# Designing a minibinder for a Castellaniella DUF6471 domain-containing protein

Target, the DUF6471 domain-containing protein: MKLDTSPVRQSEMLAVVRPYVRGLIRKAMRERGVTYEELAVRLETYGIRTSENTLIQKVNRMEFSGHFLMVCLKALDVEAVDLRELDVIQTVRAKRLRVLG

Starting binder: GEEDVEEFVKLIKEAYELYNSGRSPGYSKKMKEILKKLKETLPKLSEEDKKKVMKELAKEFSLEELATIAFLVKDESGDPKLIDFLLDVMAAKL

In silico complex, binder last:
């Protein structure tokens, strides 16, 4: 039986990373009791003019830049993120190989 | 049986729709109830039932949507058996 040692496809990795990133924002907001309205207010102090509805759409659609993400996390007082959560793609791939046999 | 397969798939769809509806006053209570029902339904599924659920979910959801559901379950429930099952569904999707 041969193991698949091919690199993870970019599309597969992005399919995991995008929900992870959205979860970072939503989890931070939930834990701190911050609404999208309040987040929009905080973002203005960092020079980002936006609205509650625009933020909801950006987060739901995952349509934002890396610097936008960093400022959001900073505005939410997130001090660190655990990138080990992204190891889930390796776990999924290992499970796939066992199914293929 | 078949009723449990249909129930599990329905509950996953409900959780996903609720998660994407945005924040609402009843979100946490509704989500906790859905996830509790999923936790209760999973052990009722035979191995044949689990294969059927996996096929239905892989047909219904993209890889990104399945990953969304997996992270949602991890963050909102933490139930290791539910998480492990959802990762199996993702593996079947690859």
């Amino acid at each position: 039986m041969k193991l698949d040692t091919s690199p993870v496809r970019q599309s597969e990795m992005l399919a995991v990373v995008r929900p992870y990133v959205r979860g970072l924002i939503r989890k931070a907001m939930r834990e701190r009791g911050v609404t999208y309205e309040e987040l929009a207010v905080r973002l203005e102090t960092y020079g980002i003019r936006t609205s509650e509805n625009t933020l909801i759409q950006k987060v739901n659609r995952m349509e934002f830049s890396g610097h936008f993400l960093m400022v959001c996390l900073k505005a939410l007082d997130v001090e660190a993120v655990d990138l080990r959560e992204l190891d889930v793609i390796q776990t999924v791939r290992a499970k796939r190989l066992r199914v293929l046999g | 049986g078949e009723e449990d397969v249909e129930e599990f798939v329905k509950l996953i769809k409900e959780a996903y729709e609720l998660y994407n509806s945005g924040r609402s006053p009843g979100y946490s209570k509704k989500m906790k109830e859905i996830l509790k029902k999923l936790k209760e339904t999973l052990p009722k599924l035979s191995e044949e039932d689990k294969k059927k659920v996996m096929k239905e979910l892989a047909k219904e959801f993209s890889l990104e949507e399945l990953a969304t559901i997996a992270f949602l379950v991890k963050d909102e429930s933490g139930d290791p058996k539910l998480i492990d099952f959802l990762l199996d569904v993702m593996a079947a999707k690859l």

All structures and binding outcomes here come from computed models of the complex, not from measurements.

## Helix 4 and other positions along the interface

Binder Ser21 has no steady target contact, and Asp75 only grazes target Lys27 and Arg30. Would Ser21→Ala + Asp75→Asn strengthen the binder's grip?

Prediction: No, it weakens the grip greatly, leaving no reliable binding pose. These sparse contacts do not explain the loss.

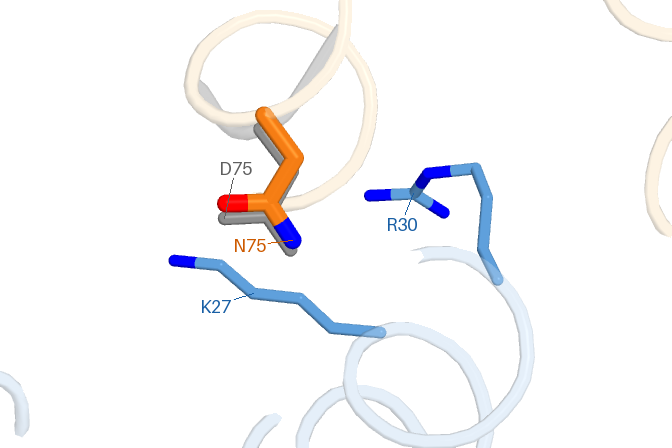
Asp75→Asn overlaid on the earlier pose, with the old side chain gray, the new one orange, and target Lys27 and Arg30 blue. Each close-up shows one of several predicted models, with close polar atoms joined by dashes; the text goes by what most predictions agree on, which may be fewer bonds.

Binder Glu64 lies against target Ala15, Arg18 and Pro19, forming a salt bridge with the arginine. Binder Ala91 meets target Val92, Lys95 and Arg96. Is Glu64→Tyr + Ala91→Trp expected to enhance or reduce affinity?

Prediction: Expected to reduce it sharply, with no dependable complex. Lost charge pairing or added bulk could be responsible.

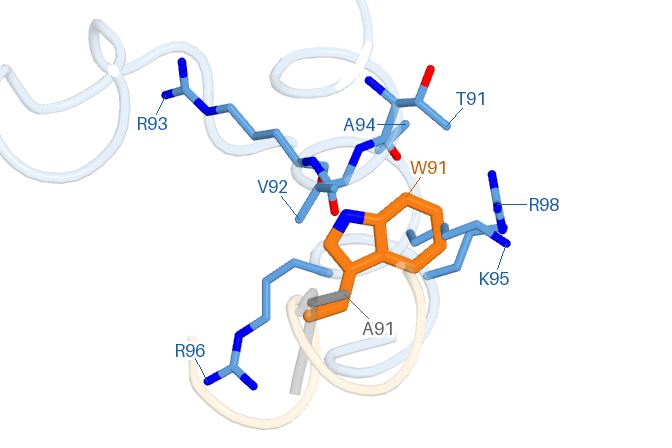
Ala91→Trp overlaid on the earlier pose, near target Val92, Lys95 and Arg96.

Would you expect Asp75→Val alone, at the fringe of target Lys27 and Arg30, to loosen the binder's hold?

Prediction: Yes, it loosens greatly, and the binder's placement becomes uncertain. Since the asparagine mutant also fares badly, negative charge near these basic residues may matter despite little direct contact.

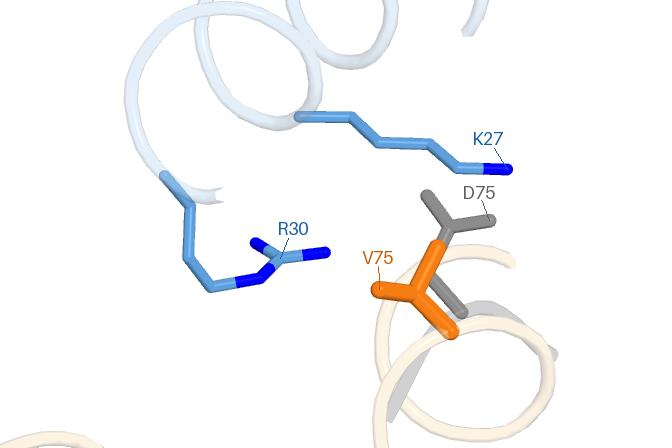
Asp75→Val overlaid on the earlier pose, near target Lys27 and Arg30.

Would Glu64→Asp, shortening the binder's salt-bridge partner for target Arg18, strengthen the grip?

Prediction: No, it weakens it severely, and no convincing pose emerges. The charge is preserved, so glutamate's reach probably matters.

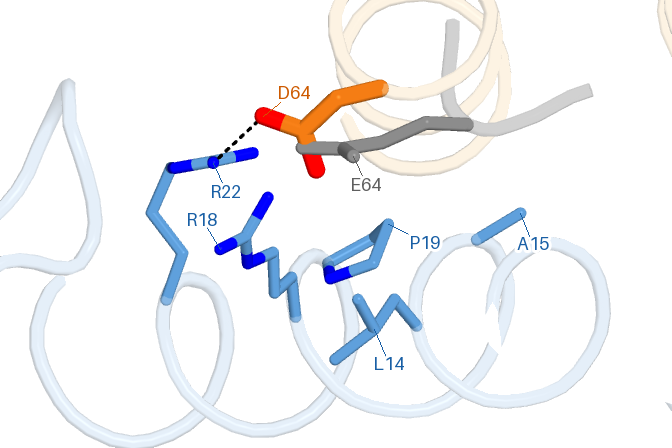
Glu64→Asp beside target Ala15, Arg18 and Pro19.

Is Glu64→Trp + Ala91→Asp, at the binder positions facing target Arg18 and Lys95 respectively, expected to enhance or reduce affinity?

Prediction: Expected to reduce it greatly, with no settled binding mode. This fits a need for Glu64, though either replacement could contribute.

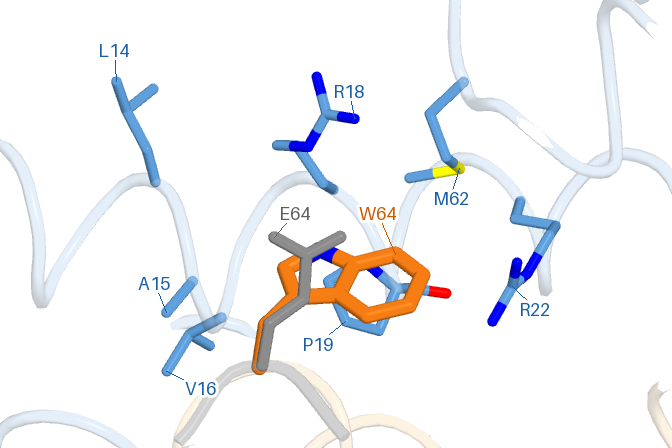
Glu64→Trp overlaid on the earlier pose, near target Ala15, Arg18 and Pro19.

Binder Glu64 and Glu76 form salt bridges with target Arg18 and Arg30 respectively. Would you expect Glu64→Ala + Glu76→Tyr to loosen the hold?

Prediction: Yes, drastically. The binder cannot be placed reliably, plausibly because both arginines lose their acidic partners.

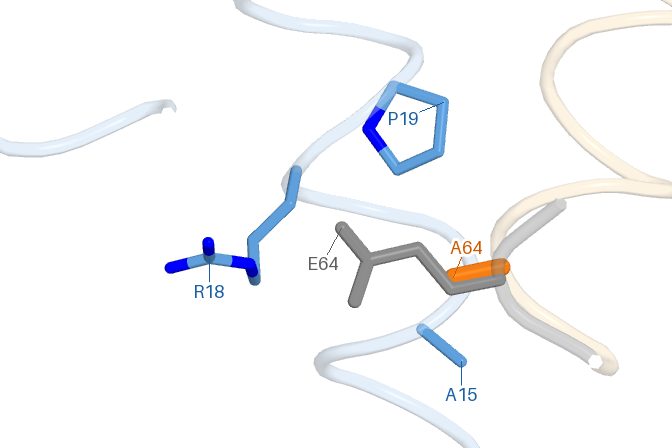
Glu64→Ala overlaid on the earlier pose, near target Ala15, Arg18 and Pro19.

## Helix 1 and the following loop

Binder Tyr19 rests against target Arg26 and shares a backbone hydrogen bond with it, while binder Asp75 brushes target Lys27 and Arg30. Would Tyr19→Trp + Asp75→Val strengthen the grip?

Prediction: No, it weakens it greatly, leaving the pose uncertain. Asp75→Val does this alone, so the tryptophan's effect is unknown.

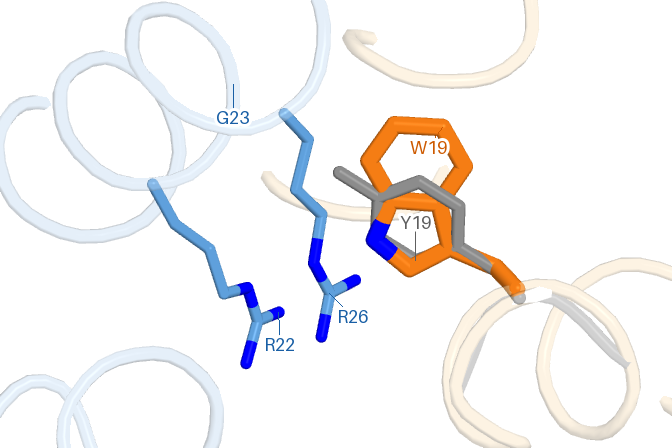
Tyr19→Trp overlaid on the earlier pose, near target Arg22, Gly23 and Arg26.

Arg23, in the binder's loop, makes no lasting target contact. Is Arg23→Tyr expected to enhance or reduce affinity?

Prediction: Expected to enhance it, and this mutant becomes the best design so far. The tyrosine lies against target Arg30, Gly33, Val34 and Thr35. Binder Tyr19 and Asn20 gain contacts with target Arg22, while binder Ala67 loses target Val16. The benefit may come from added packing and less positive charge beside an arginine-rich surface.

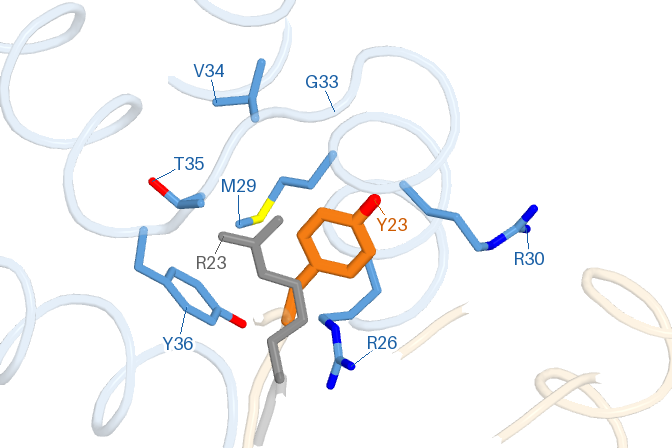
Arg23→Tyr beside target Arg30, Gly33, Val34 and Thr35.

## The face of helices 4 and 5

With Tyr23 carried forward, would you expect Ala70→Lys, at a binder position without steady target contact, to loosen the hold?

Prediction: Yes, it loosens. The lysine forms a salt bridge with target Glu85 and touches Val88, but binder Tyr19 and Asn20 lose hydrogen bonds to target Arg26 and Arg22. The new pairing may shift the binder at helix 1's expense.

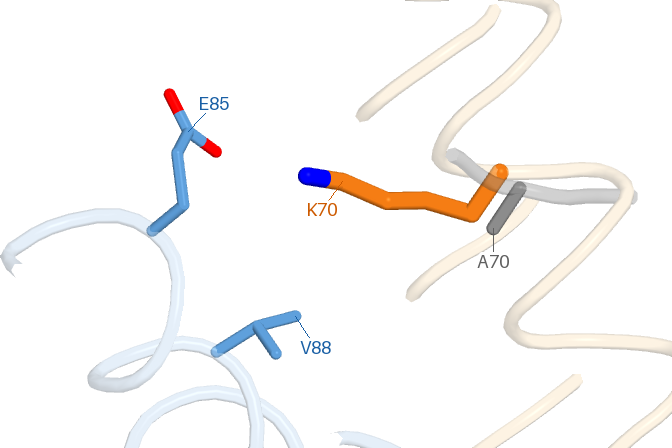
Ala70→Lys beside target Glu85 and Val88.

Binder Ala91 now sits against target Lys95 and Arg96. Would Ala91→Gly strengthen the grip?

Prediction: No, binding stays roughly where it was, and alanine is kept. Glycine only skims target Val92 and Arg96, suggesting that the methyl group contributes little.

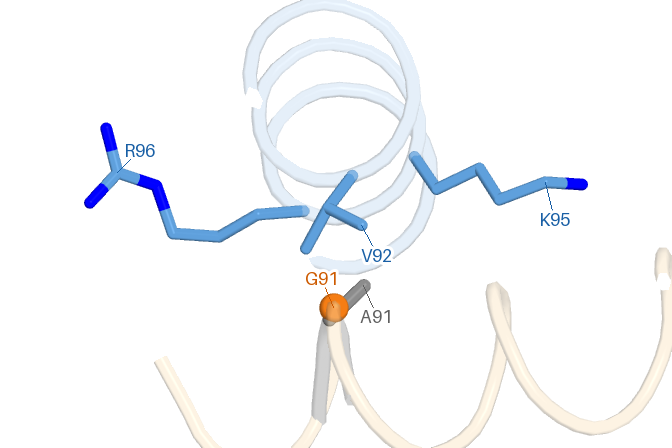
Ala91→Gly beside target Val92, Lys95 and Arg96.

Binder Lys74 touches target Glu85. Is Lys74→Met expected to enhance or reduce affinity?

Prediction: Expected to do neither, so lysine stays. Methionine finds no steady partner, but binder Phe71 and Leu87 pick up target Glu85 and Thr91 respectively, perhaps compensating.

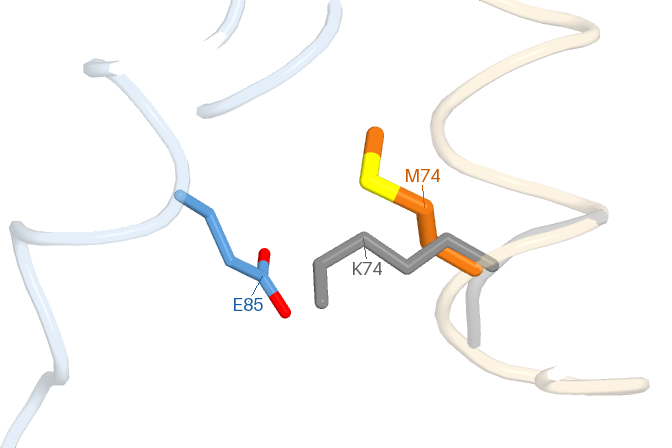
Lys74→Met beside target Glu85.

Binder Met90 rests on target Val92. Would you expect Met90→Phe to loosen the hold?

Prediction: Yes, it loosens. The ring reaches target Val16 as well as Val92, but binder Leu63, Thr68 and Leu87 lose contact with target Glu12, Pro19 and Val92 respectively. A rigid ring may wedge the surrounding surfaces apart.

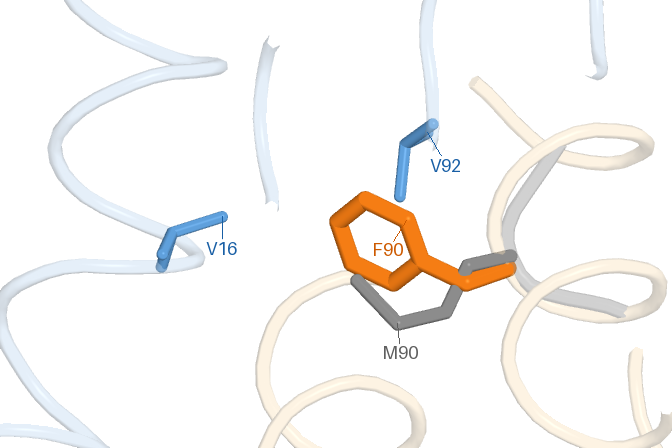
Met90→Phe beside target Val16 and Val92.

Binder Tyr23 covers target Arg30, Gly33, Val34 and Thr35, and binder Asp88 forms a salt bridge with target Lys95. Would Tyr23→Ile + Asp88→Leu strengthen the grip?

Prediction: No, it weakens the grip. Isoleucine meets only target Met29, and leucine touches target Lys95 without pairing with its charge. Either loss could explain the decline.

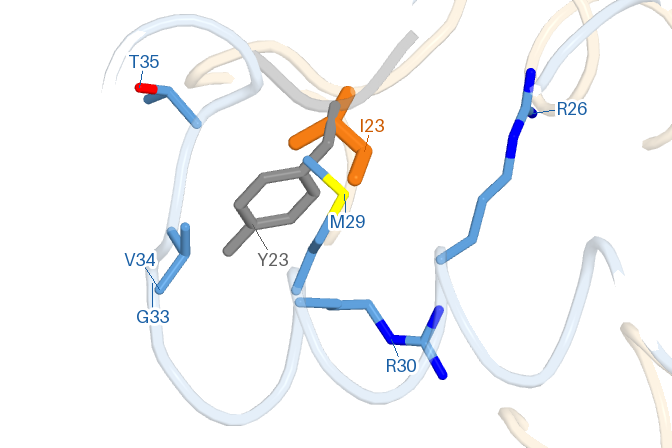
Tyr23→Ile beside target Met29, Arg30 and Thr35.

Is Met90→Lys, at the binder's contact with target Val92, expected to enhance or reduce affinity?

Prediction: Expected to reduce it greatly. Lysine still touches that valine, but binder Leu63, Thr68 and Phe71 lose target Glu12, Pro19 and Val16 respectively. A charge probably suits this nonpolar patch poorly, and new contacts elsewhere do not make up for it.

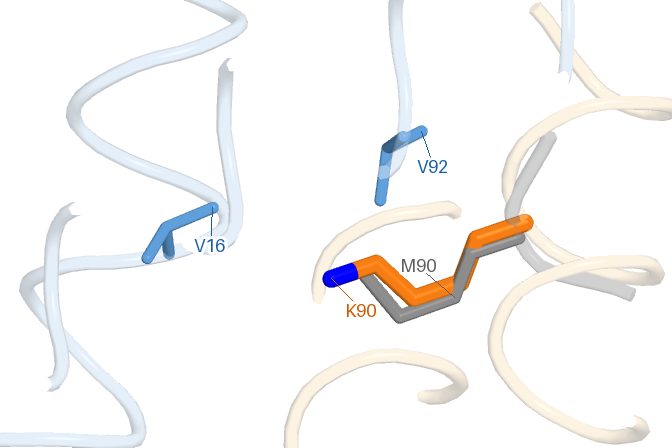
Met90→Lys beside target Val16 and Val92.

Binder Ala67 nestles against target Pro19. Would you expect Ala67→Arg to loosen the hold?

Prediction: Yes, severely, with no trustworthy pose remaining. There is probably too little room for a long, charged side chain.

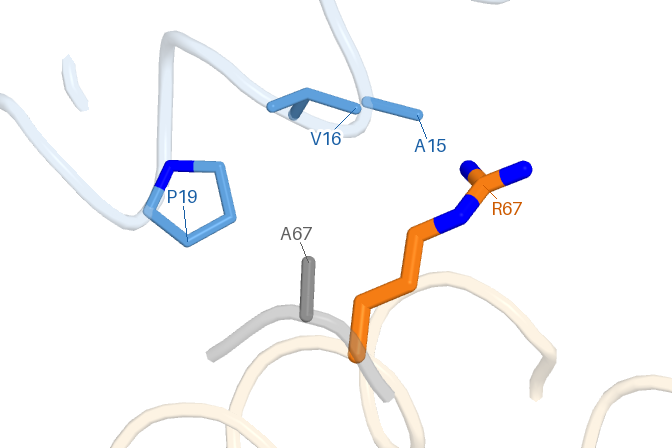
Ala67→Arg beside target Ala15, Val16 and Pro19.

## Around helices 1 and 2

Binder Tyr19 contacts target Arg22 and Arg26, while binder Ala67 meets target Pro19. Would Tyr19→Trp + Ala67→Pro strengthen the grip?

Prediction: No, it weakens it greatly, and the complex becomes uncertain. Proline may disrupt helix 4, but its effect cannot be separated from the tryptophan's.

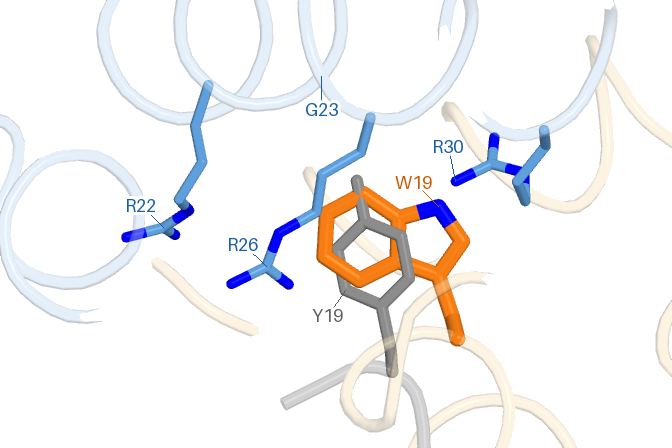
Tyr19→Trp beside target Arg22, Gly23, Arg26 and Arg30.

Binder Asn20 has a hydrogen bond with target Arg22 and a backbone hydrogen bond with target Asn60. Is Asn20→His expected to enhance or reduce affinity?

Prediction: Expected to do neither, so asparagine stays. Histidine preserves both bonds, which may explain the tolerance. It also leans against both partners, while binder Thr68 loses target Pro19.

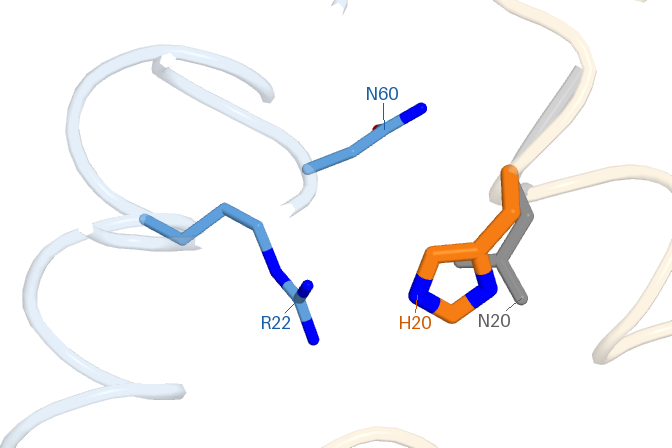
Asn20→His beside target Arg22 and Asn60.

Binder Tyr23 lies across target Arg30, Gly33, Val34 and Thr35, while binder Ser28 just reaches that arginine. Would you expect Tyr23→Met + Ser28→Asp to loosen the hold?

Prediction: No, it tightens it, and both replacements enter the best design so far. Methionine settles against target Arg26, Met29, Arg30 and Tyr36, and aspartate forms a salt bridge with Arg30. Binder Tyr19 and Tyr27 also gain hydrogen bonds to target Arg26. Flexible packing and charge pairing may both help, but neither replacement is tested alone.

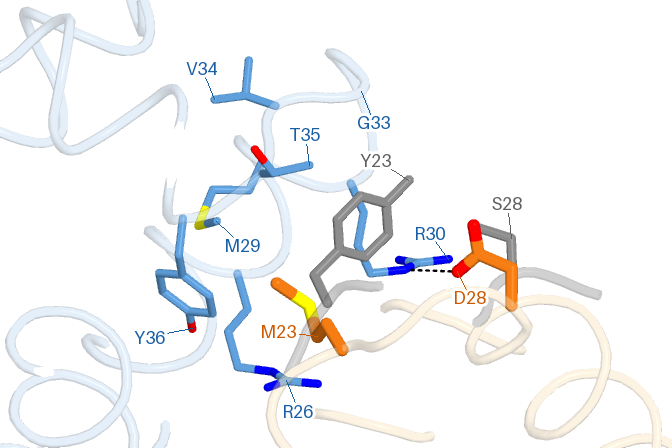
Tyr23→Met + Ser28→Asp beside target Arg26, Met29, Arg30 and Tyr36.

Binder Lys36 and Ala70 have no steady target partners. Would Lys36→Glu + Ala70→Lys strengthen the grip?

Prediction: No, it grips more weakly than the best design so far. The glutamate finds no partner, and the lysine pairs with target Glu85, while hydrogen bonds to target Arg26 and Asn60 disappear. Both Lys70 mutants lose helix 1 bonds, suggesting a similar trade-off.

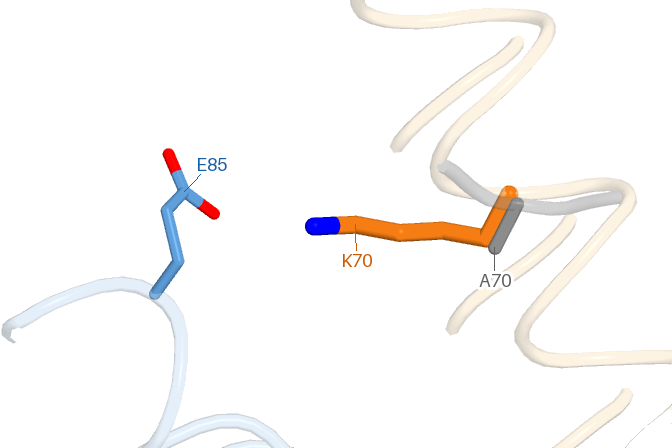
Ala70→Lys beside target Glu85.

## The whole interface

The best design overall carries Arg23→Met + Ser28→Asp relative to the start. Its interface is modelled with confidence, and it is predicted to bind far better than the starting binder.

Final binder: GEEDVEEFVKLIKEAYELYNSGMSPGYDKKMKEILKKLKETLPKLSEEDKKKVMKELAKEFSLEELATIAFLVKDESGDPKLIDFLLDVMAAKL

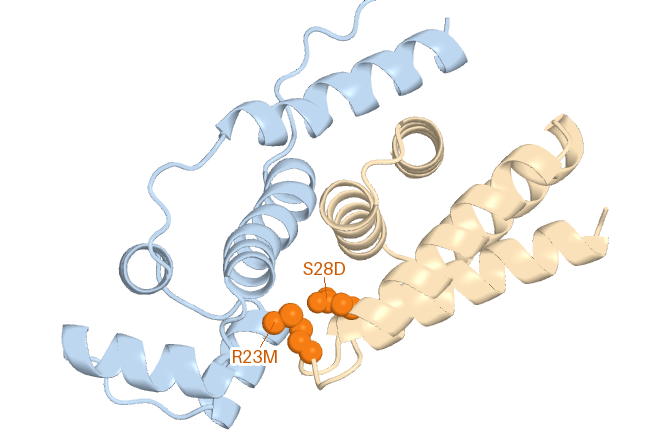
The final complex, with the target pale blue, the binder pale orange and side chains that differ from the start as orange spheres.

What does this target want from a binder? The predictions favor acidic residues facing its basic ones: binder Glu64 at target Arg18, Asp28 and Glu76 at target Arg30, and Asp84 and Asp88 at target Lys95. They also favor keeping binder Asp75, despite its sparse contacts.

Near target Arg22 and Arg26, the favored design keeps the hydrogen bonds of binder Tyr19, Asn20 and Tyr27, with histidine tolerated at position 20. Binder position 23 suits an uncharged side chain with reach, either tyrosine or, alongside Asp28, methionine. The target's nonpolar surface around Val16, Pro19, Val88 and Val92 is met by the binder's small Ala67 and hydrophobic Phe71, Leu87, Met90 and Leu94. Binder positions 74 and 91 tolerate methionine and glycine respectively, without gain.

The predictions argue against shortening the binder's Glu64, removing the charge of Asp75, putting a bulky charged residue at 67, or placing a ring or charge at 90. They also disfavor lysine at 70, whose new salt bridge comes with lost hydrogen bonds elsewhere.